# Design review: a minibinder against a Chromobacterium DUF3887 protein

The target is a DUF3887 domain-containing protein from Chromobacterium, possibly a single domain of it.

Target sequence: MPKPIAAILLILAFHSSAQANDNIAPNADSGLNSYFIRGDEAPYEEVERRFIDAAKNAQEDELIKLMSPLTRRDSSENEMKTFIASMKEYFSDYASDLKCKSIVPNKDEYGNVGFFFFNAFRTSNGSGRAYVMALVKENKQIYVATVFRKFVNQYHARCRGQL

The site spans β-strands and neighboring helices, with hydrophobic side chains bordered by charged ones. The 91-residue starting binder meets it mainly through two helices.

Starting sequence: MKLSLEYRGKVRAVKSYLIYIADEMDSFSDDEVRRRLAIFADFVDGLTVEFDGKTIIARLRKNPDDPSDPVVIVVRKESGGKISVSEREER

All structures and binding effects described here are computed predictions, not measurements. Each variant is made from the best design so far, the incumbent, and compared with it. Edited positions always belong to the binder.

## 1. L3→Q + F28→L + F43→K

In helix 2, F43 contacts target L32, F118 and H156, with a backbone hydrogen bond to K150. In the binder's loops, L3 grazes target E79 and F28 has no steady partner. I'd call this variant neutral for predicted binding, so the starting design stays. K43 keeps target F118 and hydrogen-bonds to S102, which may offset the lost ring.

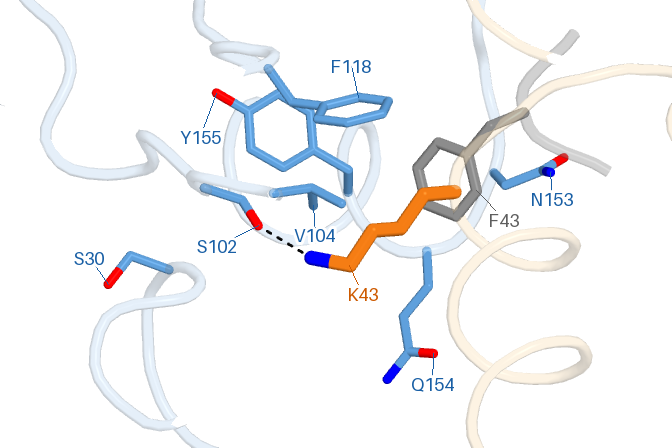
F43→K near target S102, F118 and Y155, with the old side chain gray, the new one orange and target residues blue. Each close-up shows one of several predicted models, with close polar atoms joined by dashes; the description keeps to bonds found in a majority of the models.

## 2. R12→F + Y17→S

In helix 1, R12 forms salt bridges with target D108 and E138 and hydrogen bonds with S68 and T71. Y17 rests against target V104 and F116. Engineered into the incumbent, these edits are predicted to loosen binding greatly. No reliable pose emerges, so the cause is uncertain, though removing both charge pairing and aromatic contact is plausibly costly.

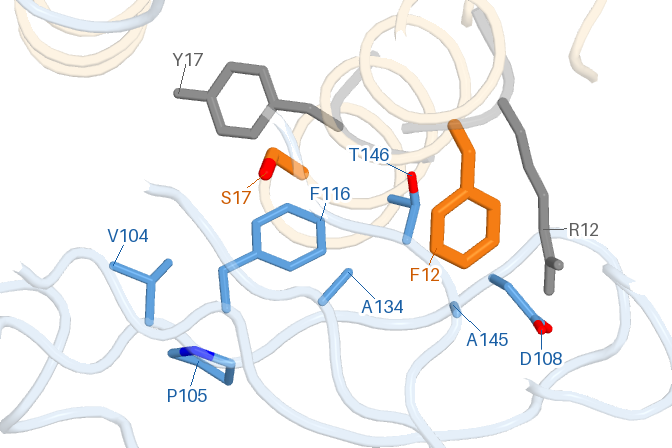
R12→F + Y17→S with target V104, D108 and F116.

## 3. E32→N + V85→I

E32 in helix 2 has no lasting contact, and V85 in strand 4 only brushes target E109. Compared with the incumbent, this variant shows about the same predicted affinity and is not kept. The pose shifts, but neither new side chain engages the target, which probably explains the indifference.

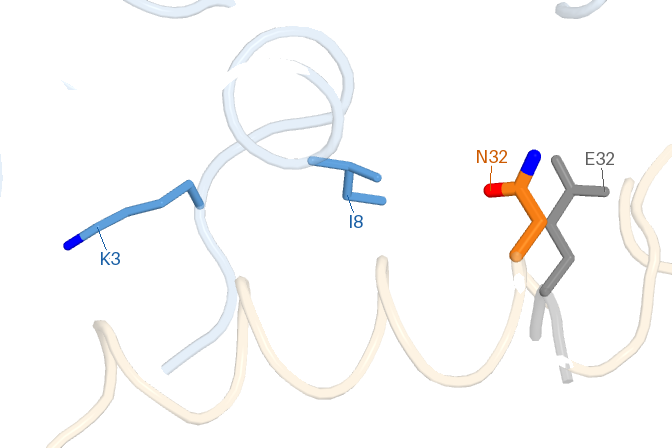
E32→N with target K3 and I8.

## 4. Y17→F + I39→L

Y17 lies against target V104 and F116, while I39 in helix 2 meets target G31 and L32. In the model, this pair strengthens binding and becomes the incumbent. F17 keeps its partners and adds target F36, L39 moves to target Y35, and binder K2 gains a salt bridge with target E79. Dropping the hydroxyl may suit these nonpolar neighbors, but neither edit can be credited alone.

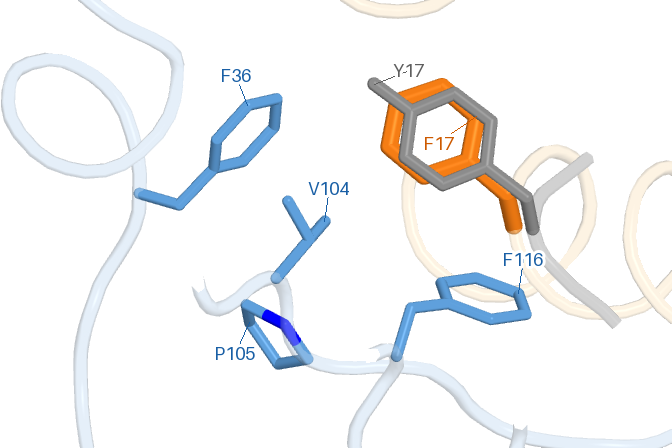
Y17→F among target F36, V104 and F116.

## 5. E6→W + S16→N

In helix 1, E6 touches target F148 and holds R149 by a salt bridge and a hydrogen bond to its backbone. S16 contacts target N106 and D108 and shares a backbone hydrogen bond with K107. I'd call this pair a heavy loser for predicted binding. W6 merely leans on target R149, and N16 retains only target D108. The lost polar pairing is a likely cause.

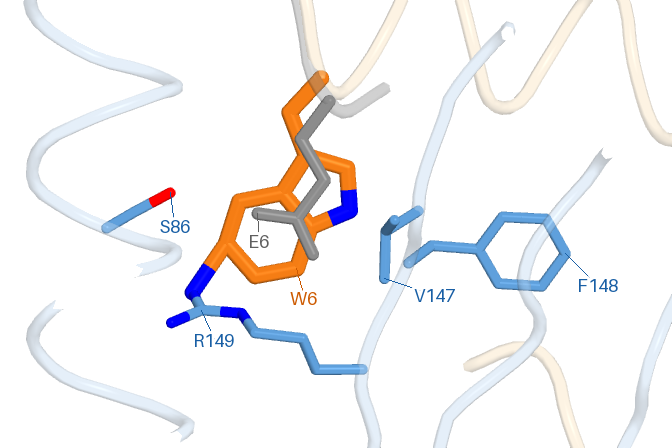
E6→W beside target F148 and R149.

## 6. R12→F + D23→I

R12 pairs with target D108 and E138 and hydrogen-bonds to T71. Farther along helix 1, D23 pairs with target K107. Built into the incumbent, these edits sharply loosen predicted binding. F12 touches target D108 and A145, and I23 touches target K107, but nonpolar contact appears a poor substitute for salt bridges here.

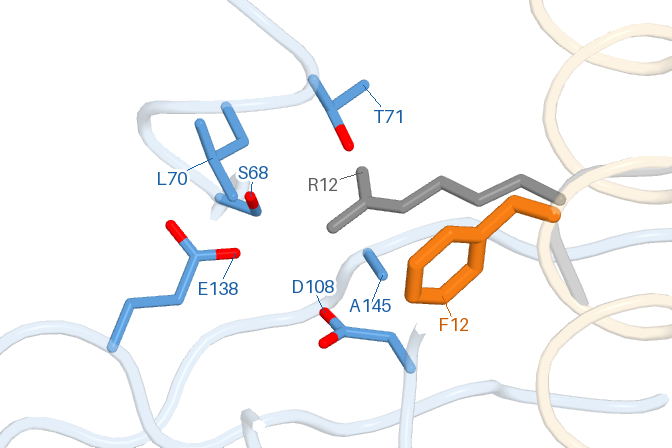
R12→F near target T71, D108, E138 and A145.

## 7. R8→E + I21→A

In helix 1, R8 forms a salt bridge with target E79 and a hydrogen bond to the D74 backbone. I21 skims target F36. Relative to the incumbent, this variant shows a large loss of predicted affinity. E8 puts a negative charge beside target E79, A21 has no steady contact, and binder R12 loses its salt bridges. Repulsion is the likeliest explanation, although the alanine may contribute.

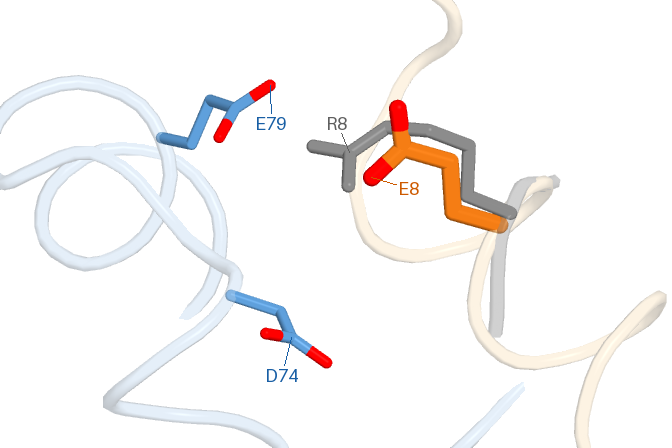
R8→E with target D74 and E79.

## 8. S16→W + R36→Y + F43→W

S16 sits along target N106, K107 and D108. In helix 2, R36 contacts target Y35 and F36, while F43 meets target L32, F118, K150 and Y155. Together these edits strengthen modelled binding, and all are carried forward.

W16 reaches target F116, A134, V136 and A145, keeps D108 and hydrogen-bonds to E109. W43 spreads across target F118, N119, V132, K150, H156 and C159, while Y36 stays against target Y35 and F36. The large indole rings probably cover hydrophobic surface that smaller side chains miss, though the individual contributions are unresolved.

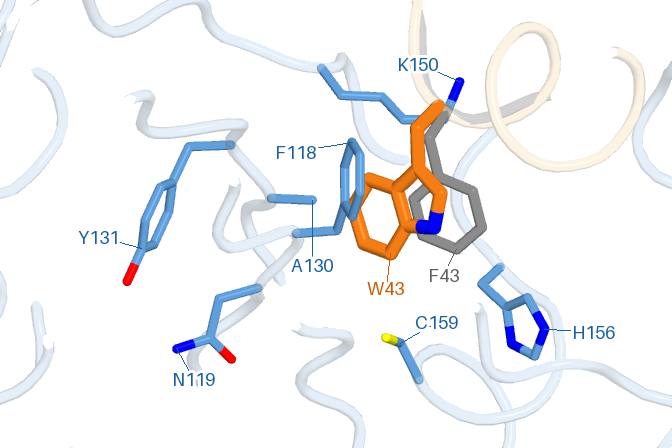
F43→W near target F118, N119, H156 and C159, with the old binder laid onto the new pose.

## 9. F17→V + E24→M + L39→T

F17 contacts target V104 and F116, L39 touches target L32, and E24 in helix 1 has no steady partner. I'd call this set a loser for predicted binding, by a wide margin. V17 keeps only target V104, T39 disengages, and M24 just grazes target L9 and L12. Reduced hydrophobic contact from both helices probably accounts for the drop.

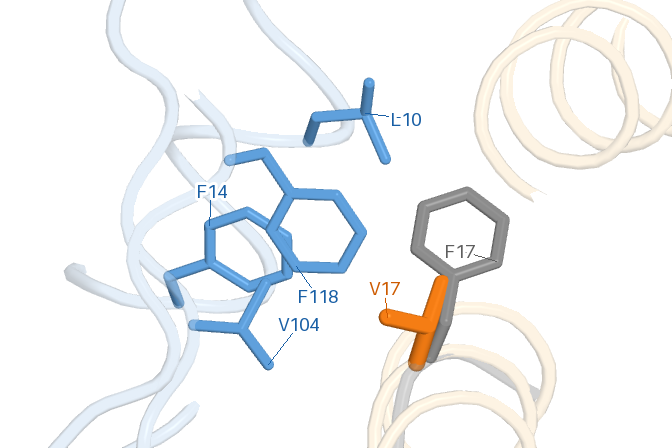
F17→V near target V104 and F118, with the old binder laid onto the new pose.

## 10. G9→T + W43→M

G9 in helix 1 scarcely reaches target T146, while W43 covers the patch around target F118 and V132. Introduced into the incumbent, the pair is predicted to loosen binding severely. T9 now contacts target T146, but M43 retains only target F118. The missing indole may be responsible, or added bulk at position 9 may displace helix 1, since binder E6 loses contact with target F83 and F148.

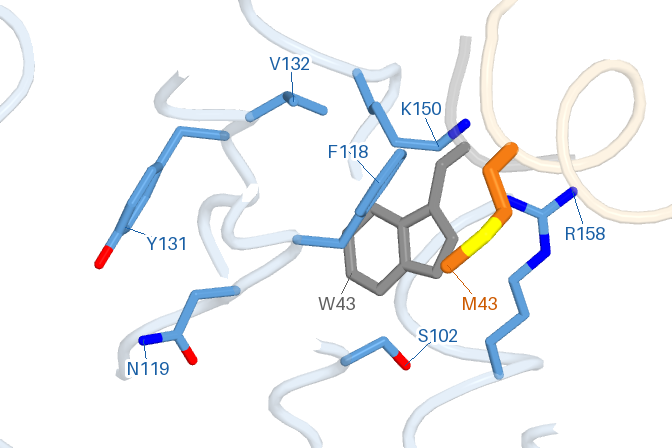
W43→M among target F118, N119, V132 and K150.

## 11. F17→L + A41→E

F17 rests on target V104 and F116, and A41 in helix 2 has no stable contact. Against the incumbent, this variant shows a loss of predicted affinity. L17 keeps only target F116, and the binder's tryptophans lose target A134 and V132. With E41 also off the interface, the lost ring is the likelier cause.

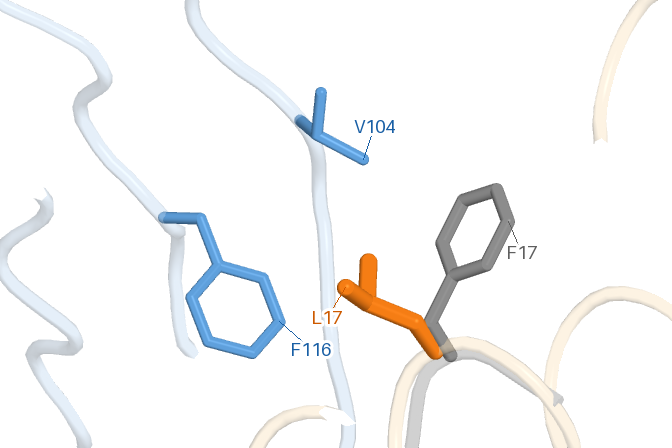
F17→L beside target V104 and F116, with the old binder laid onto the new pose.

## 12. F17→L + W43→Y

F17 touches target V104 and F116, and W43 extends from target F118 to C159. These edits greatly weaken computed binding. L17 again loses target V104. Y43 keeps target F118 and K150 but trades N119, V132, H156 and C159 for L32 and Y155. The drop exceeds that of variant 11, which shares F17→L, suggesting that tyrosine cannot match tryptophan's reach.

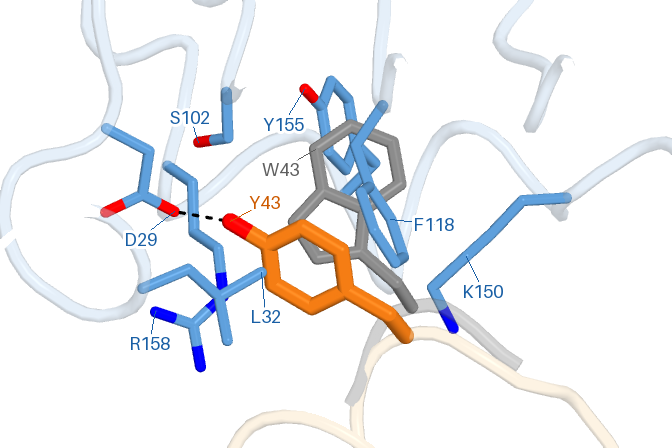
W43→Y with target L32, F118, K150 and Y155.

## 13. L5→Y + F17→Y + I57→Q

L5 in helix 1 nestles against target S75, M80 and F83. F17 meets target V104 and F116, and I57 in strand 2 has no steady partner. I'd call this combination a major loser for predicted binding. Y5 reaches target M67, T71, R72 and A145 and adds hydrogen bonds, but Y17 loses target V104 and binder W16 loses target F116. The bulkier residue at position 5 may gain its contacts by pushing the helix out of place.

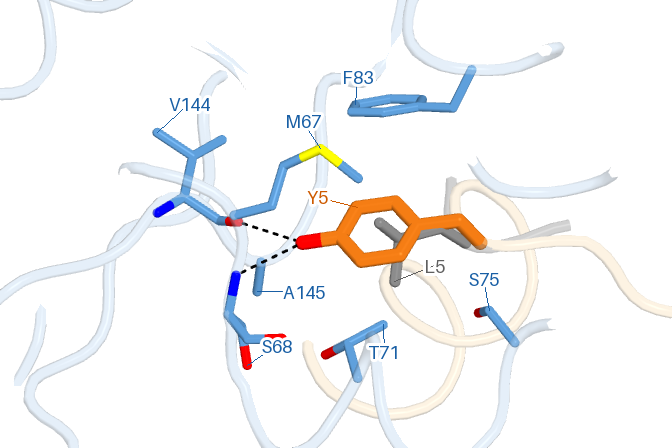
L5→Y among target M67, T71, F83 and A145, with the old binder laid onto the new pose.

## 14. W16→S + F17→Y + Y36→R

These edits restore starting residues. W16 covers the patch around target F116 and A134, F17 meets target V104 and F116, and Y36 lies against target Y35 and F36. Engineered into the incumbent, the reversions loosen predicted binding. S16 touches only target D108, Y17 keeps the same partners, and R36 pairs with target D29. Since binder W43 remains, the result suggests that at least one of these other positions also matters.

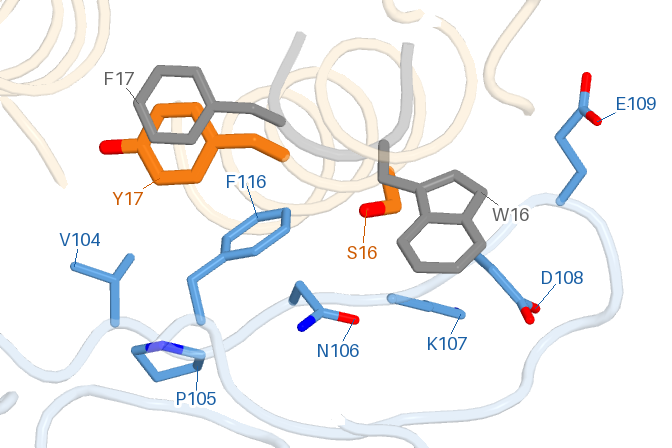
W16→S + F17→Y with target V104, D108, E109 and F116.

## 15. R12→T + E24→F

R12 now forms a salt bridge with target E109 and a hydrogen bond with T71, while E24 has no lasting contact. Compared with the incumbent, this variant shows lower predicted affinity. T12 only brushes target E109, and F24 finds no partner. A short, uncharged side chain probably cannot serve this acidic edge as arginine does.

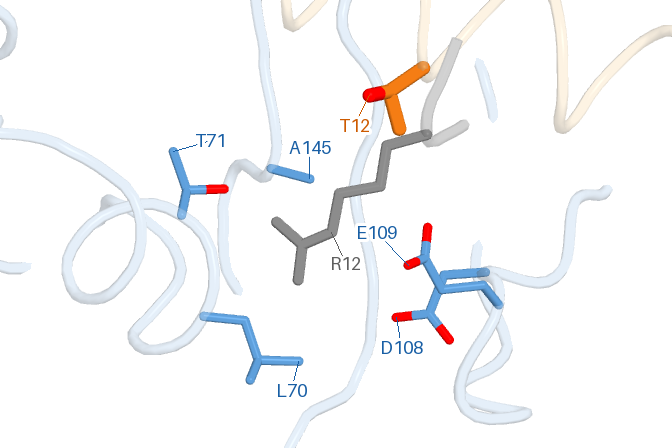
R12→T near target T71, D108 and E109.

## 16. Y20→L + L39→F

Y20 in helix 1 contacts target F36 and P105, and L39 touches target L32. This pair strengthens predicted binding and becomes the incumbent. F39 settles against target S102 and F118, and binder D42 gains a hydrogen bond to target H156. Because L20 makes only glancing contacts, the new ring is the more plausible contributor, although the edits are not tested apart.

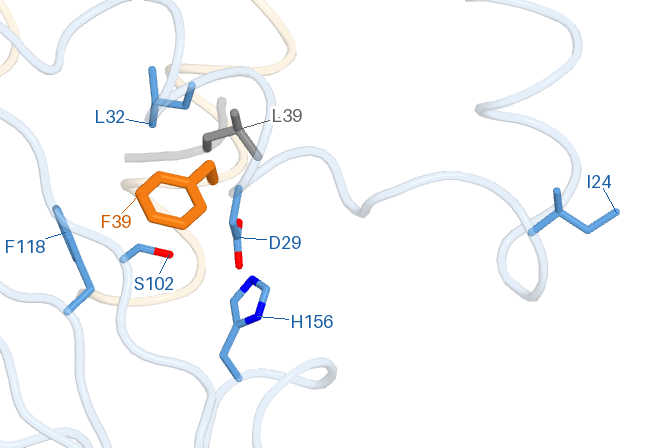
L39→F among target L32, S102, F118 and H156.

## 17. E6→K + F39→M

E6 pairs with target R149 and touches F83 and F148, while F39 contacts target S102 and F118. I'd call this pair a severe loser for predicted binding. The model offers no dependable pose from which to read new contacts. Repulsion between K6 and target R149 is a reasonable guess, perhaps compounded by losing the ring at position 39.

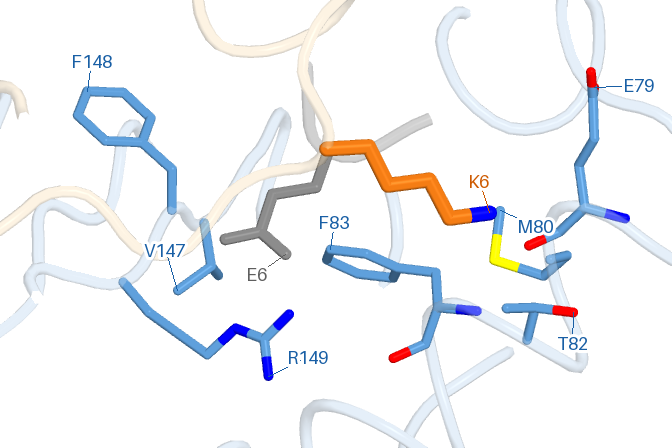
E6→K near target F83, F148 and R149, with the variant laid onto the earlier design's pose.

## 18. K2→R + Y36→F

Loop residue K2 forms a salt bridge with target E79, and Y36 lies against target L32 and Y35. Placed in the incumbent, these edits roughly preserve predicted binding and are not adopted. R2 keeps the salt bridge and hydrogen-bonds to the target D74 backbone. The new phenylalanine keeps the tyrosine's partners and adds target F36. Both edits appear to conserve the relevant chemistry.

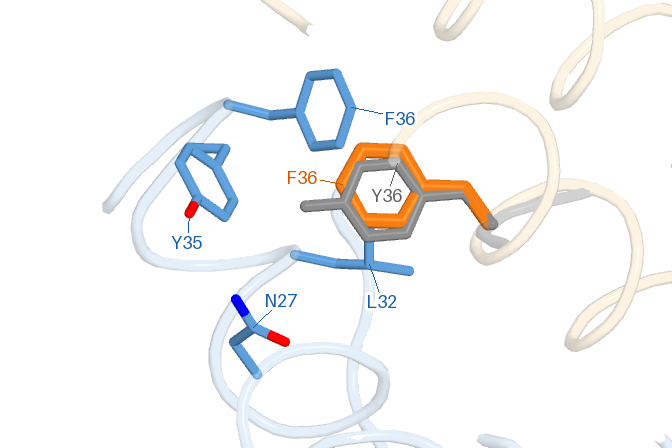
Y36→F beside target L32, Y35 and F36, with the old binder laid onto the new pose.

## The resulting design

Variant 16 is the best overall, with far better predicted binding than the start. It carries S16→W + Y17→F + Y20→L + R36→Y + I39→F + F43→W.

Final sequence: MKLSLEYRGKVRAVKWFLILIADEMDSFSDDEVRRYLAFFADWVDGLTVEFDGKTIIARLRKNPDDPSDPVVIVVRKESGGKISVSEREER

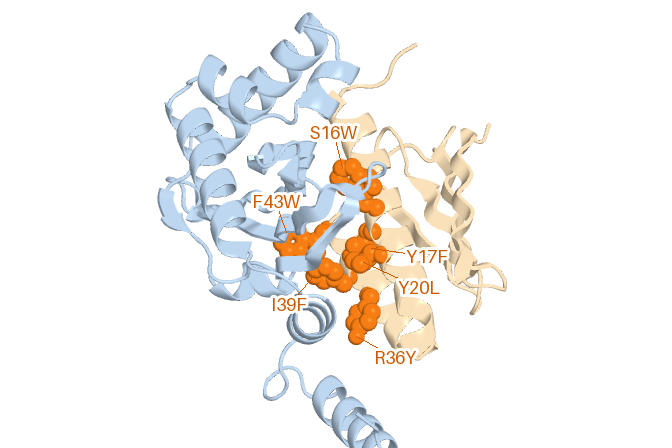
The final complex, with the target pale blue, the binder pale orange and side chains that differ from the start as orange spheres.

## What this target wants

The predictions favor large aromatic side chains over the target's strands. Binder W16 and F17 cover the area around target F116, while binder F39, F40 and W43 gather around target F118. At position 43, tryptophan's reach seems to matter more than aromaticity alone: variants with tyrosine or methionine fall well short of it, while lysine can apparently stand in for phenylalanine. Position 36 appears to accept tyrosine or phenylalanine.

Around this core, the predictions favor complementary charges: binder E6 opposite target R149, binder R8 and a lysine or arginine at position 2 near target E79, and binder R12 by the acidic edge at target D108 and E109. Leucine at position 5 suits target M80 and F83.

They disfavor reversing or removing the charges at positions 6, 8 and 12, shrinking the core aromatics, and adding bulk at positions 5 and 9. Every variant combines edits, so each of these preferences remains an inference.